The starting design was a 118-residue nanobody (VHH) directed at a bacterial HEPN domain-containing protein. All structures and binding outcomes here were predicted from modeled interfaces, and none was measured.

Target sequence: MEDKYYSELVLIRMERAAELLKDAEELLINGSYKSANNRAYYAIEKAINALLIDKHIETKTHNGALKMFNVEYVRVENAYFTDEDYRLIAKAEQIRSVSDYDDFYVASKEETKKQVENAQYLIDKIKAYFHYEKN

Starting design: EVQLVESGGGLVQPGGSLTLSCAASGFTFSRSFMAWYRQAPGKKRELVAGISSSGREFYMDSVKGRFTISRDNAKNSVYLQMNSLRAEDTAVYYCAAWLSSTSLPVYWGQGTLVTVSS

Modelled complex:
């Protein structure tokens, strides 16, 4: 019962991540770069939450989730996720924050394309983790 | 119909090299994530390496520096160059694919056997 509940929630979070990633891709094509950065980060965040849910870990803030991801998935022996993965997530959050709140920030097409590509990579690396772990 | 067909497996001595190929059809290859998994007898299937639609690669620690994943979108193919092979690399190797911004499905190949033995 409990294991089925967490497994279903992991799937729901990963489905939501895929939806947000699709939104980010469409916004990039349409030239809505700040919005694309927003969706790209939240796609990553949902996938990170799926990893934490798989370990039965709850967090209430973006910084809390990133900290727990670092502790539970990066700072462990034989880690699948690397310091570079952590830095990509942190950078995506930073770019999301300036896109949402900095009136003087100008989002470029090239930077936004890179953020969407980084989100694709991270979500796919997380999917690959779940396909290997669930085998 | 989606198909992933692995080839290039065989018997090789320790320290040797092999190149695995995976030919894909029936889906938009250039938008897909591609990965190699392997399964040794009596063990769970494990990830070896992955490559994103944009060409970004990652590797498990056990193969890093010895294996190289690559893709050729013109040929709808993904490759695994395996160098400095060891007995523990003996396994059936599987190609896997999925589309990045969708939930399902994951497509699997039939596998190709790699045996590393003196």

Residues are numbered sequentially along each chain, not by an antibody scheme. The binder sat mainly on the target helix that carries Glu117 to Ala128. From CDR3, Trp98 lay against target Asp124, Lys127, Ala128 and His131, and both it and Ser100 hydrogen-bonded to that aspartate, which CDR1 Phe33 also touched. From CDR2, Phe58 rested on target Tyr80, Tyr121 and Lys125, while Arg56 formed a salt bridge with target Glu84. Framework residues, including Tyr37, Leu47 and Met60, covered the target surface around Tyr80, Ala128 and Tyr132.

## Candidate 1

S100F+V106N was predicted to underperform the starting design by a wide margin. Binder Ser100 had hydrogen-bonded to target Asp124 and, through its backbone, to Lys127, while binder Val106 had touched target His131. The candidate could not be placed reliably on the target. A phenyl ring may have crowded the serine's polar site, but the two edits were not separated.

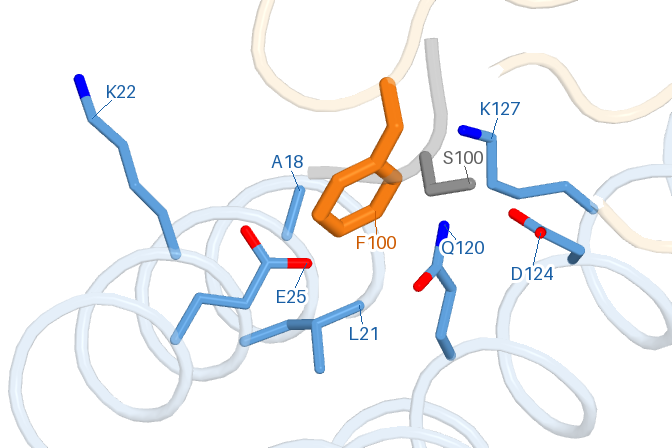
S100F near target Asp124 and Lys127, with the old side chain in gray, the new one in orange and target residues in blue. Each close-up shows one of several predicted models, with close polar atoms joined by dashes; the text goes by what most predictions agree on, which may be fewer bonds.

## Candidate 2

With W98Q, predicted affinity worsened sharply. The glutamine hydrogen-bonded to the backbone of target Asp124 and Ala128 and still touched Lys127, but the tryptophan's packing against target Asp124, Ala128 and His131 was gone. The new hydrogen bonds apparently could not replace a broad aromatic surface laid across the helix.

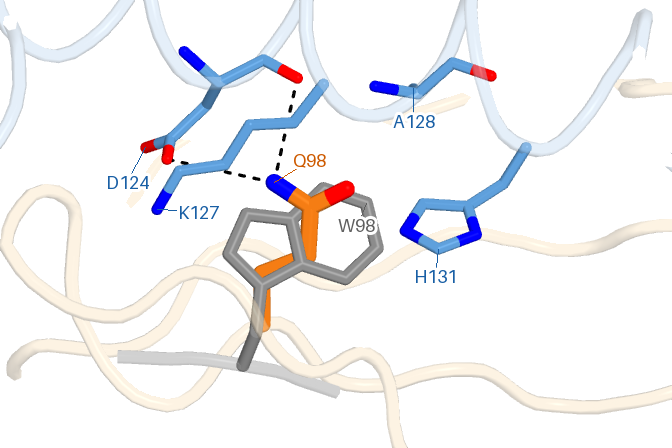
W98Q beside target Asp124, Lys127, Ala128 and His131.

## Candidate 3

When F33N+R56N was modeled, the complex was strongly destabilized. The edits removed the ring that had rested on target Asp124 and the arginine that had paired with target Glu84 and leaned on Tyr121. No dependable pose emerged, so the asparagines' contacts and each edit's share of the loss remained unknown.

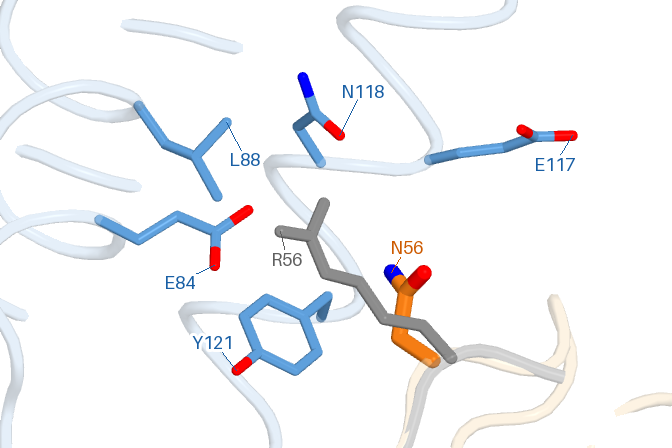
R56N, laid onto the earlier design's pose, with target Glu84, Asn118 and Tyr121.

## Candidate 4

Predicted binding after P105E was greatly improved, and this candidate replaced the starting design as the best design so far. Neither proline nor glutamate at this CDR3 position held a steady target contact. Elsewhere, binder Phe33 gained target Ala128, and binder Lys44 reached target Glu133 and the Lys134 backbone. Binder Trp98 and Ser100 lost their hydrogen bonds to target Asp124.

These contacts did not clearly explain so large a gain. Proline restricts the backbone, so its removal may have let CDR3 settle more favorably.

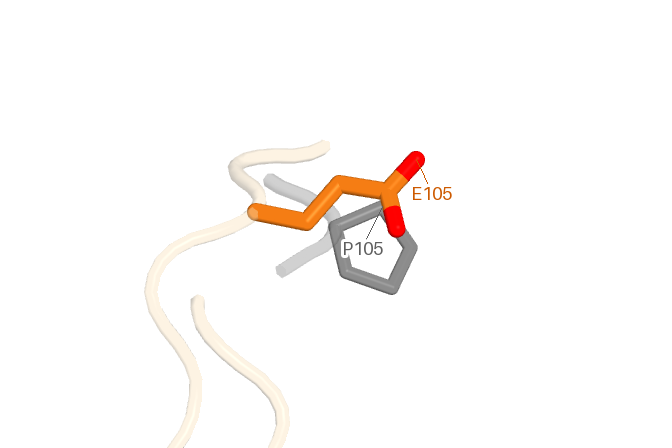
P105E in the binder's CDR3, with no target residue close enough to be drawn.

## Candidate 5

With R56F+S101I, the binder was predicted to rank alongside the best design so far, and the edits were not kept. Binder Phe56 stayed against target Tyr121 but lacked the arginine's salt bridge to Glu84 and hydrogen bond to Asn118. Binder Ile101 exchanged the serine's contacts with target Gln120 and Asp124 for packing against Leu21, Lys22 and Glu25. Added nonpolar contact may have offset the polar losses.

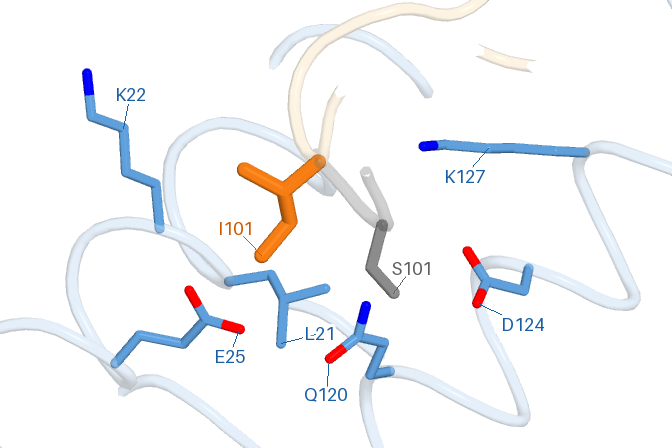
S101I among target Leu21, Lys22, Glu25 and Asp124.

## Candidate 6

The predicted effect of S52H was neither stronger nor weaker binding, so the edit was set aside. Binder Ser52 had only grazed target Asp124, whereas the histidine hydrogen-bonded to it and lay against target Gln120 and Tyr121. The site evidently had room for a larger polar side chain, although the extra contacts brought no net benefit.

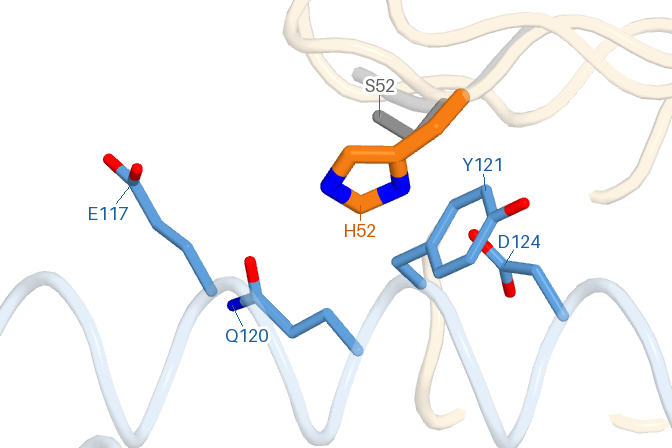
S52H facing target Gln120, Tyr121 and Asp124.

## Candidate 7

L104I was computed to match the best design so far and was not retained. Both isomers touched target Met14 and Glu15, but isoleucine reached target Leu11 in place of Lys127. This patch seemed indifferent to where the aliphatic side chain branched.

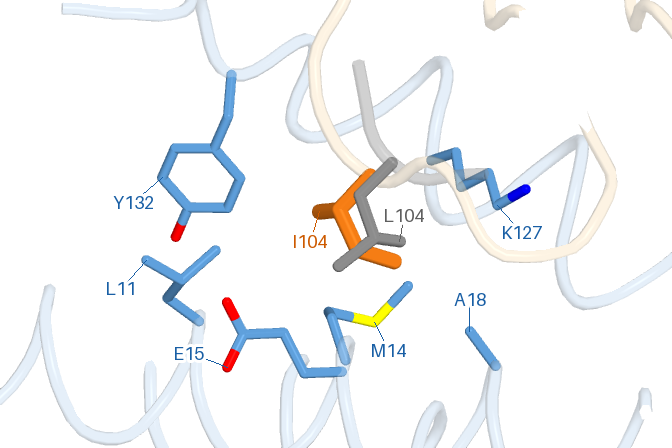
L104I with target Leu11, Met14, Glu15 and Lys127.

## Candidate 8

Under T102I+S103Y, predicted affinity was maintained, leaving the best design so far in place. Binder Ile102 kept the threonine's contact with target Lys22 but lost Leu21. Binder Tyr103 preserved the hydrogen bond to target Lys127. That bond came from the binder's backbone, which may explain why a much larger side chain was tolerated.

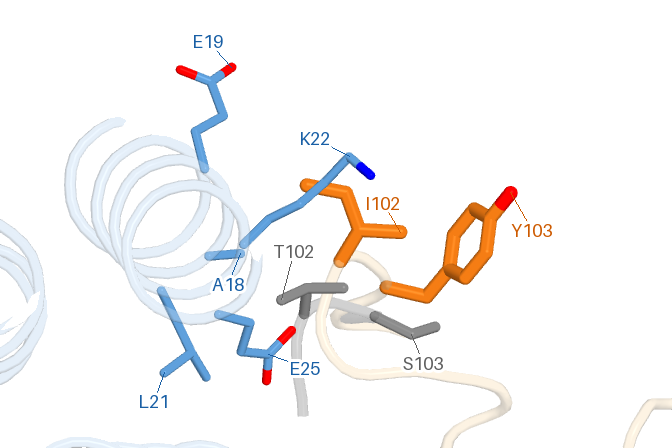
T102I+S103Y near target Ala18, Leu21 and Lys22.

## Candidate 9

Modeling F33L+R56M left the stability of the complex essentially unaffected, and the pair was not adopted. Binder Leu33 remained on target Asp124 and touched Lys127 instead of Ala128. Binder Met56 held on to target Tyr121 without the polar links to Glu84 and Asn118. As in candidate 5, the salt bridge appeared dispensable when a sizable side chain still covered the tyrosine.

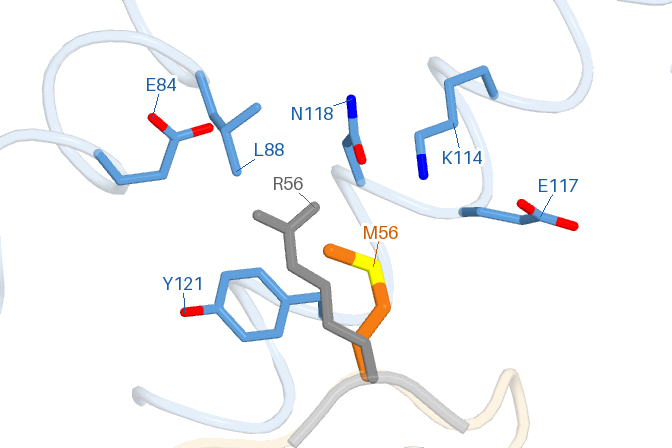
R56M alongside target Glu84, Asn118 and Tyr121.

## Candidate 10

Binding after S54N was predicted to be unchanged, and the serine stayed. Either residue at this CDR2 position made only glancing contact with target Glu117, consistent with a site on the rim of the interface where a modest polar exchange matters little.

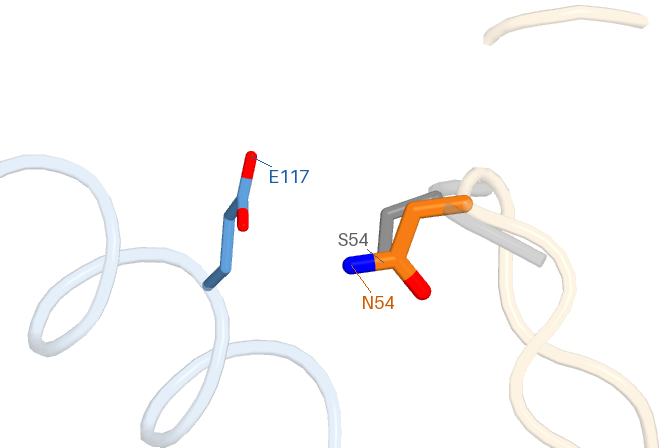
S54N next to target Glu117.

## Candidate 11

F33R+S100K placed the binder far below the best design so far in predicted binding. Binder Phe33 had covered target Asp124 and Ala128, and the backbone of binder Ser100 had bonded to target Lys127. The model found no convincing arrangement for the candidate. Despite the nearby aspartate, long cationic side chains may have been hard to bury beside the target's lysine, though either edit could have been responsible.

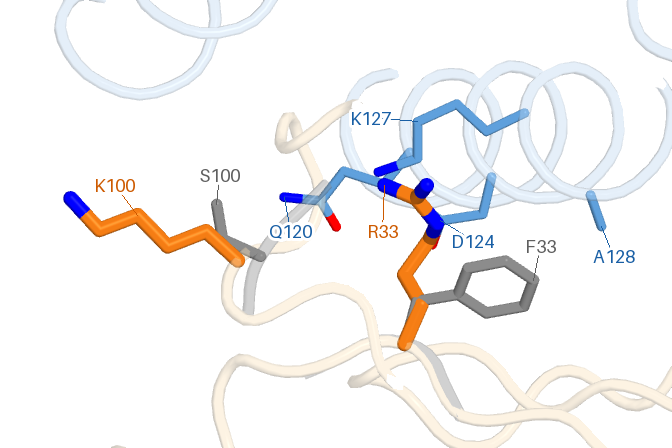
F33R+S100K, superimposed on the earlier design's pose, with target Asp124, Lys127 and Ala128.

## Candidate 12

The expected effect of F58H+S101R was much weaker binding. Binder His58 hydrogen-bonded to target Tyr80 and still touched it and Lys125, but lost the phenylalanine's reach to Tyr121 and Ala128. Binder Arg101 engaged only target Gln120, giving up the serine's bonds to Asp124 and Lys127, and binder Ser100 also lost its bond to that lysine. Poorer hydrophobic cover, a disturbed CDR3 or both could account for the decline.

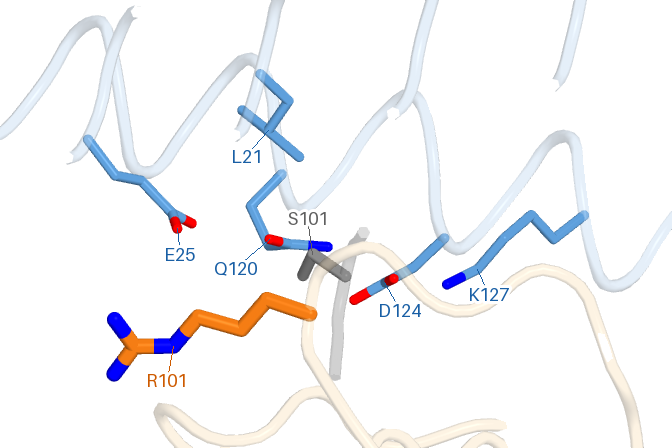
S101R near target Gln120, Asp124 and Lys127.

## Candidate 13

F33L+S52N was predicted to outperform the best design so far, and both edits were carried forward with P105E. Where binder Ser52 had scarcely reached target Asp124, the asparagine rested against it and formed a hydrogen bond. Binder Leu33 kept contact with the same aspartate but not with target Ala128. Binder Phe58 also gained target Asp124, and binder Leu104 gained target Ala18.

An amide is a good hydrogen-bond donor for a carboxylate, which may have helped. However, neither edit was tested alone, and histidine at position 52 had bonded to the aspartate without benefit, so the gain could be assigned only to the pair.

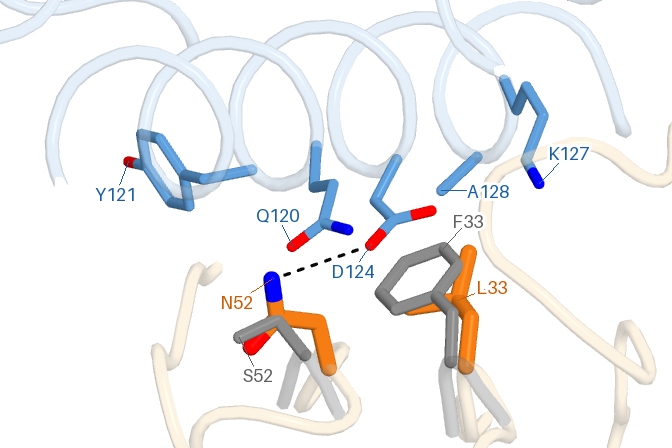
F33L+S52N around target Asp124, with Tyr121, Lys127 and Ala128 nearby.

## Candidate 14

With N52K, computed affinity fell steeply relative to the new best design so far. The edit removed the amide that had bonded to target Asp124, and no trustworthy pose was obtained. Lysine could in principle pair with aspartate, but it was perhaps too long, or too costly to strip of water, in a site that had accepted serine, histidine and asparagine.

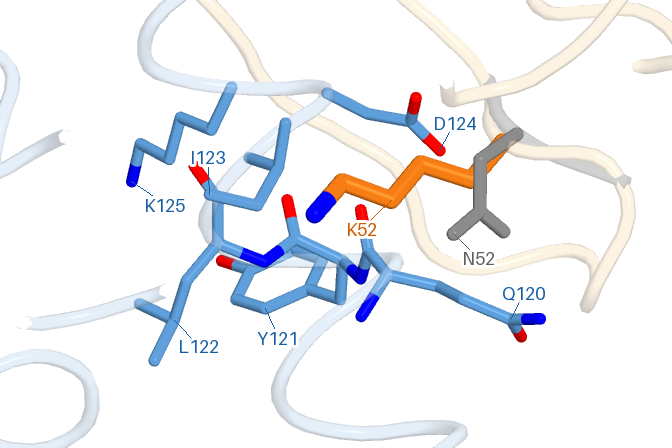
N52K, laid onto the earlier design's pose, with target Gln120, Tyr121, Asp124 and Lys125.

## Candidate 15

When F58Q+W98T was modeled, the complex was severely destabilized. Binder Phe58 had spanned target Tyr80, Asp124, Lys125 and Ala128, and binder Trp98 had covered target Lys127, Ala128 and His131. With both rings replaced by smaller polar groups, the binder had no well-defined placement. The result agreed with candidate 2, but did not reveal the separate cost at position 58.

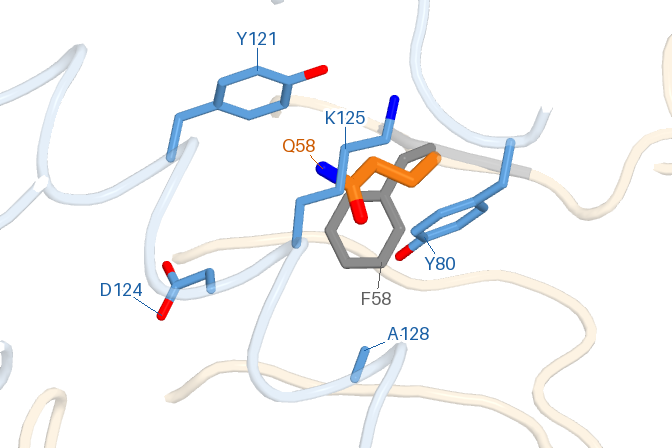
F58Q, placed on the earlier design's pose, with target Tyr80, Lys125 and Ala128.

## Candidate 16

Predicted binding after S101L was about the same, and the edit was not carried forward. The leucine lost the serine's hydrogen bond to target Asp124, kept the contacts with Gln120 and Lys127, and added packing against target Leu21, Lys22 and Glu25. This resembled the trade made by isoleucine in candidate 5 and suggested that the position can work in either a polar or a hydrophobic mode.

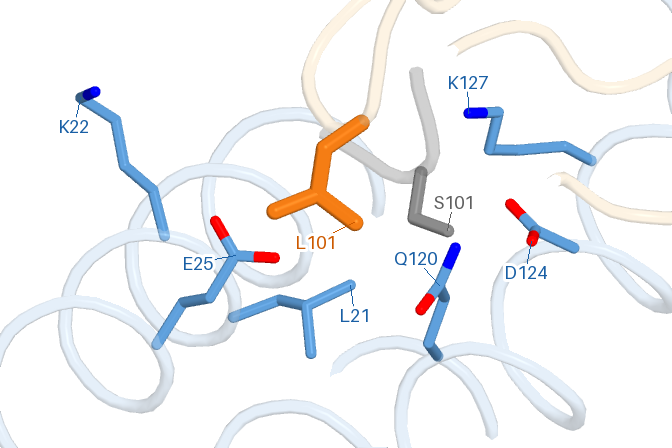
S101L among target Leu21, Lys22, Glu25 and Gln120.

## Candidate 17

With L104R, the binder ranked level with the best design so far in predicted binding, and the leucine was kept. It had touched target Met14, Glu15, Ala18 and Lys127, whereas the arginine merely brushed Glu15. Because losing that packing carried no evident penalty, the patch probably contributed little.

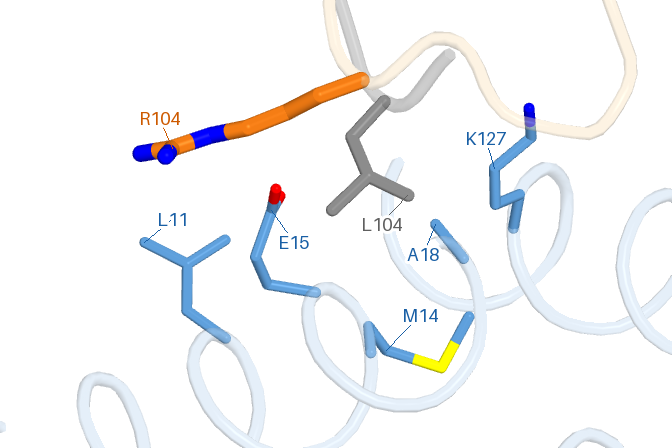
L104R near target Met14, Glu15, Ala18 and Lys127.

## Candidate 18

L33K was predicted to make binding far weaker. Binder Leu33 had rested against target Asp124, and the lysine candidate could not be positioned with any certainty. This single edit echoed the result with arginine in candidate 11, suggesting that position 33 needs a nonpolar side chain even though it faces an acidic residue.

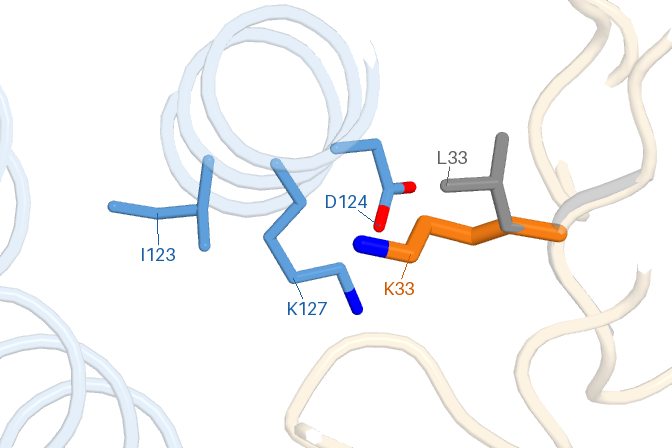
L33K, laid onto the earlier design's pose, with target Ile123, Asp124 and Lys127.

## Final design

The best design overall was candidate 13, which carried F33L+S52N+P105E and was predicted to bind far better than the starting design.

Final sequence: EVQLVESGGGLVQPGGSLTLSCAASGFTFSRSLMAWYRQAPGKKRELVAGINSSGREFYMDSVKGRFTISRDNAKNSVYLQMNSLRAEDTAVYYCAAWLSSTSLEVYWGQGTLVTVSS

Its interface was modeled with confidence. Binder Leu33, Asn52, Phe58 and Ser101 converged on target Asp124, while the CDR3 backbone at Ser100, Ser101 and Ser103 held target Lys127.

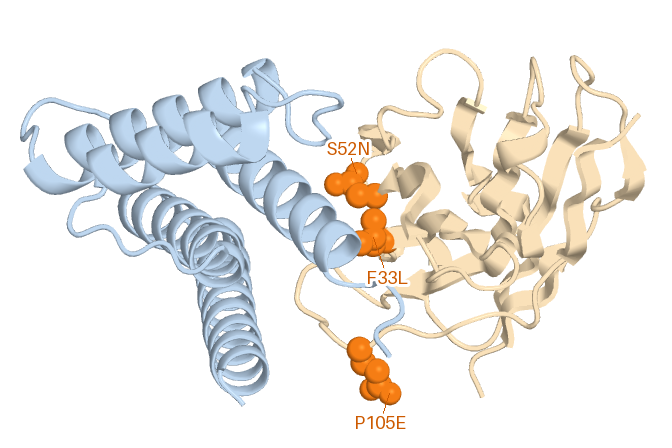
The whole final complex, with the target in pale blue, the binder in pale orange and the F33L+S52N+P105E side chains as orange spheres.

## What the target wants from a binder

The predictions favored aromatic cover over the target surface formed by Tyr80 and the stretch from Asp124 to His131. Binder Trp98 had the most direct support, while Phe58 appeared important but was only changed together with other residues. Around target Asp124, they favored a hydrophobic residue at binder position 33, either leucine or phenylalanine, and a neutral polar one at 52, with leucine plus asparagine the best pairing tried. In CDR3, they preferred glutamate to proline at 105 and supported keeping the backbone bonds to target Lys127, probably with a small residue at 100.

Binder positions 54 and 102 to 104 tolerated the edits tried, and 56 and 101 accepted hydrophobic replacements, all without predicted gain. The predictions argued against swapping the central aromatic residues for smaller polar ones, and against placing long positive side chains near target Asp124. Every candidate with lysine or arginine at binder position 33, 52, 100 or 101 was predicted to bind far worse, although only at 33 and 52 was that effect isolated.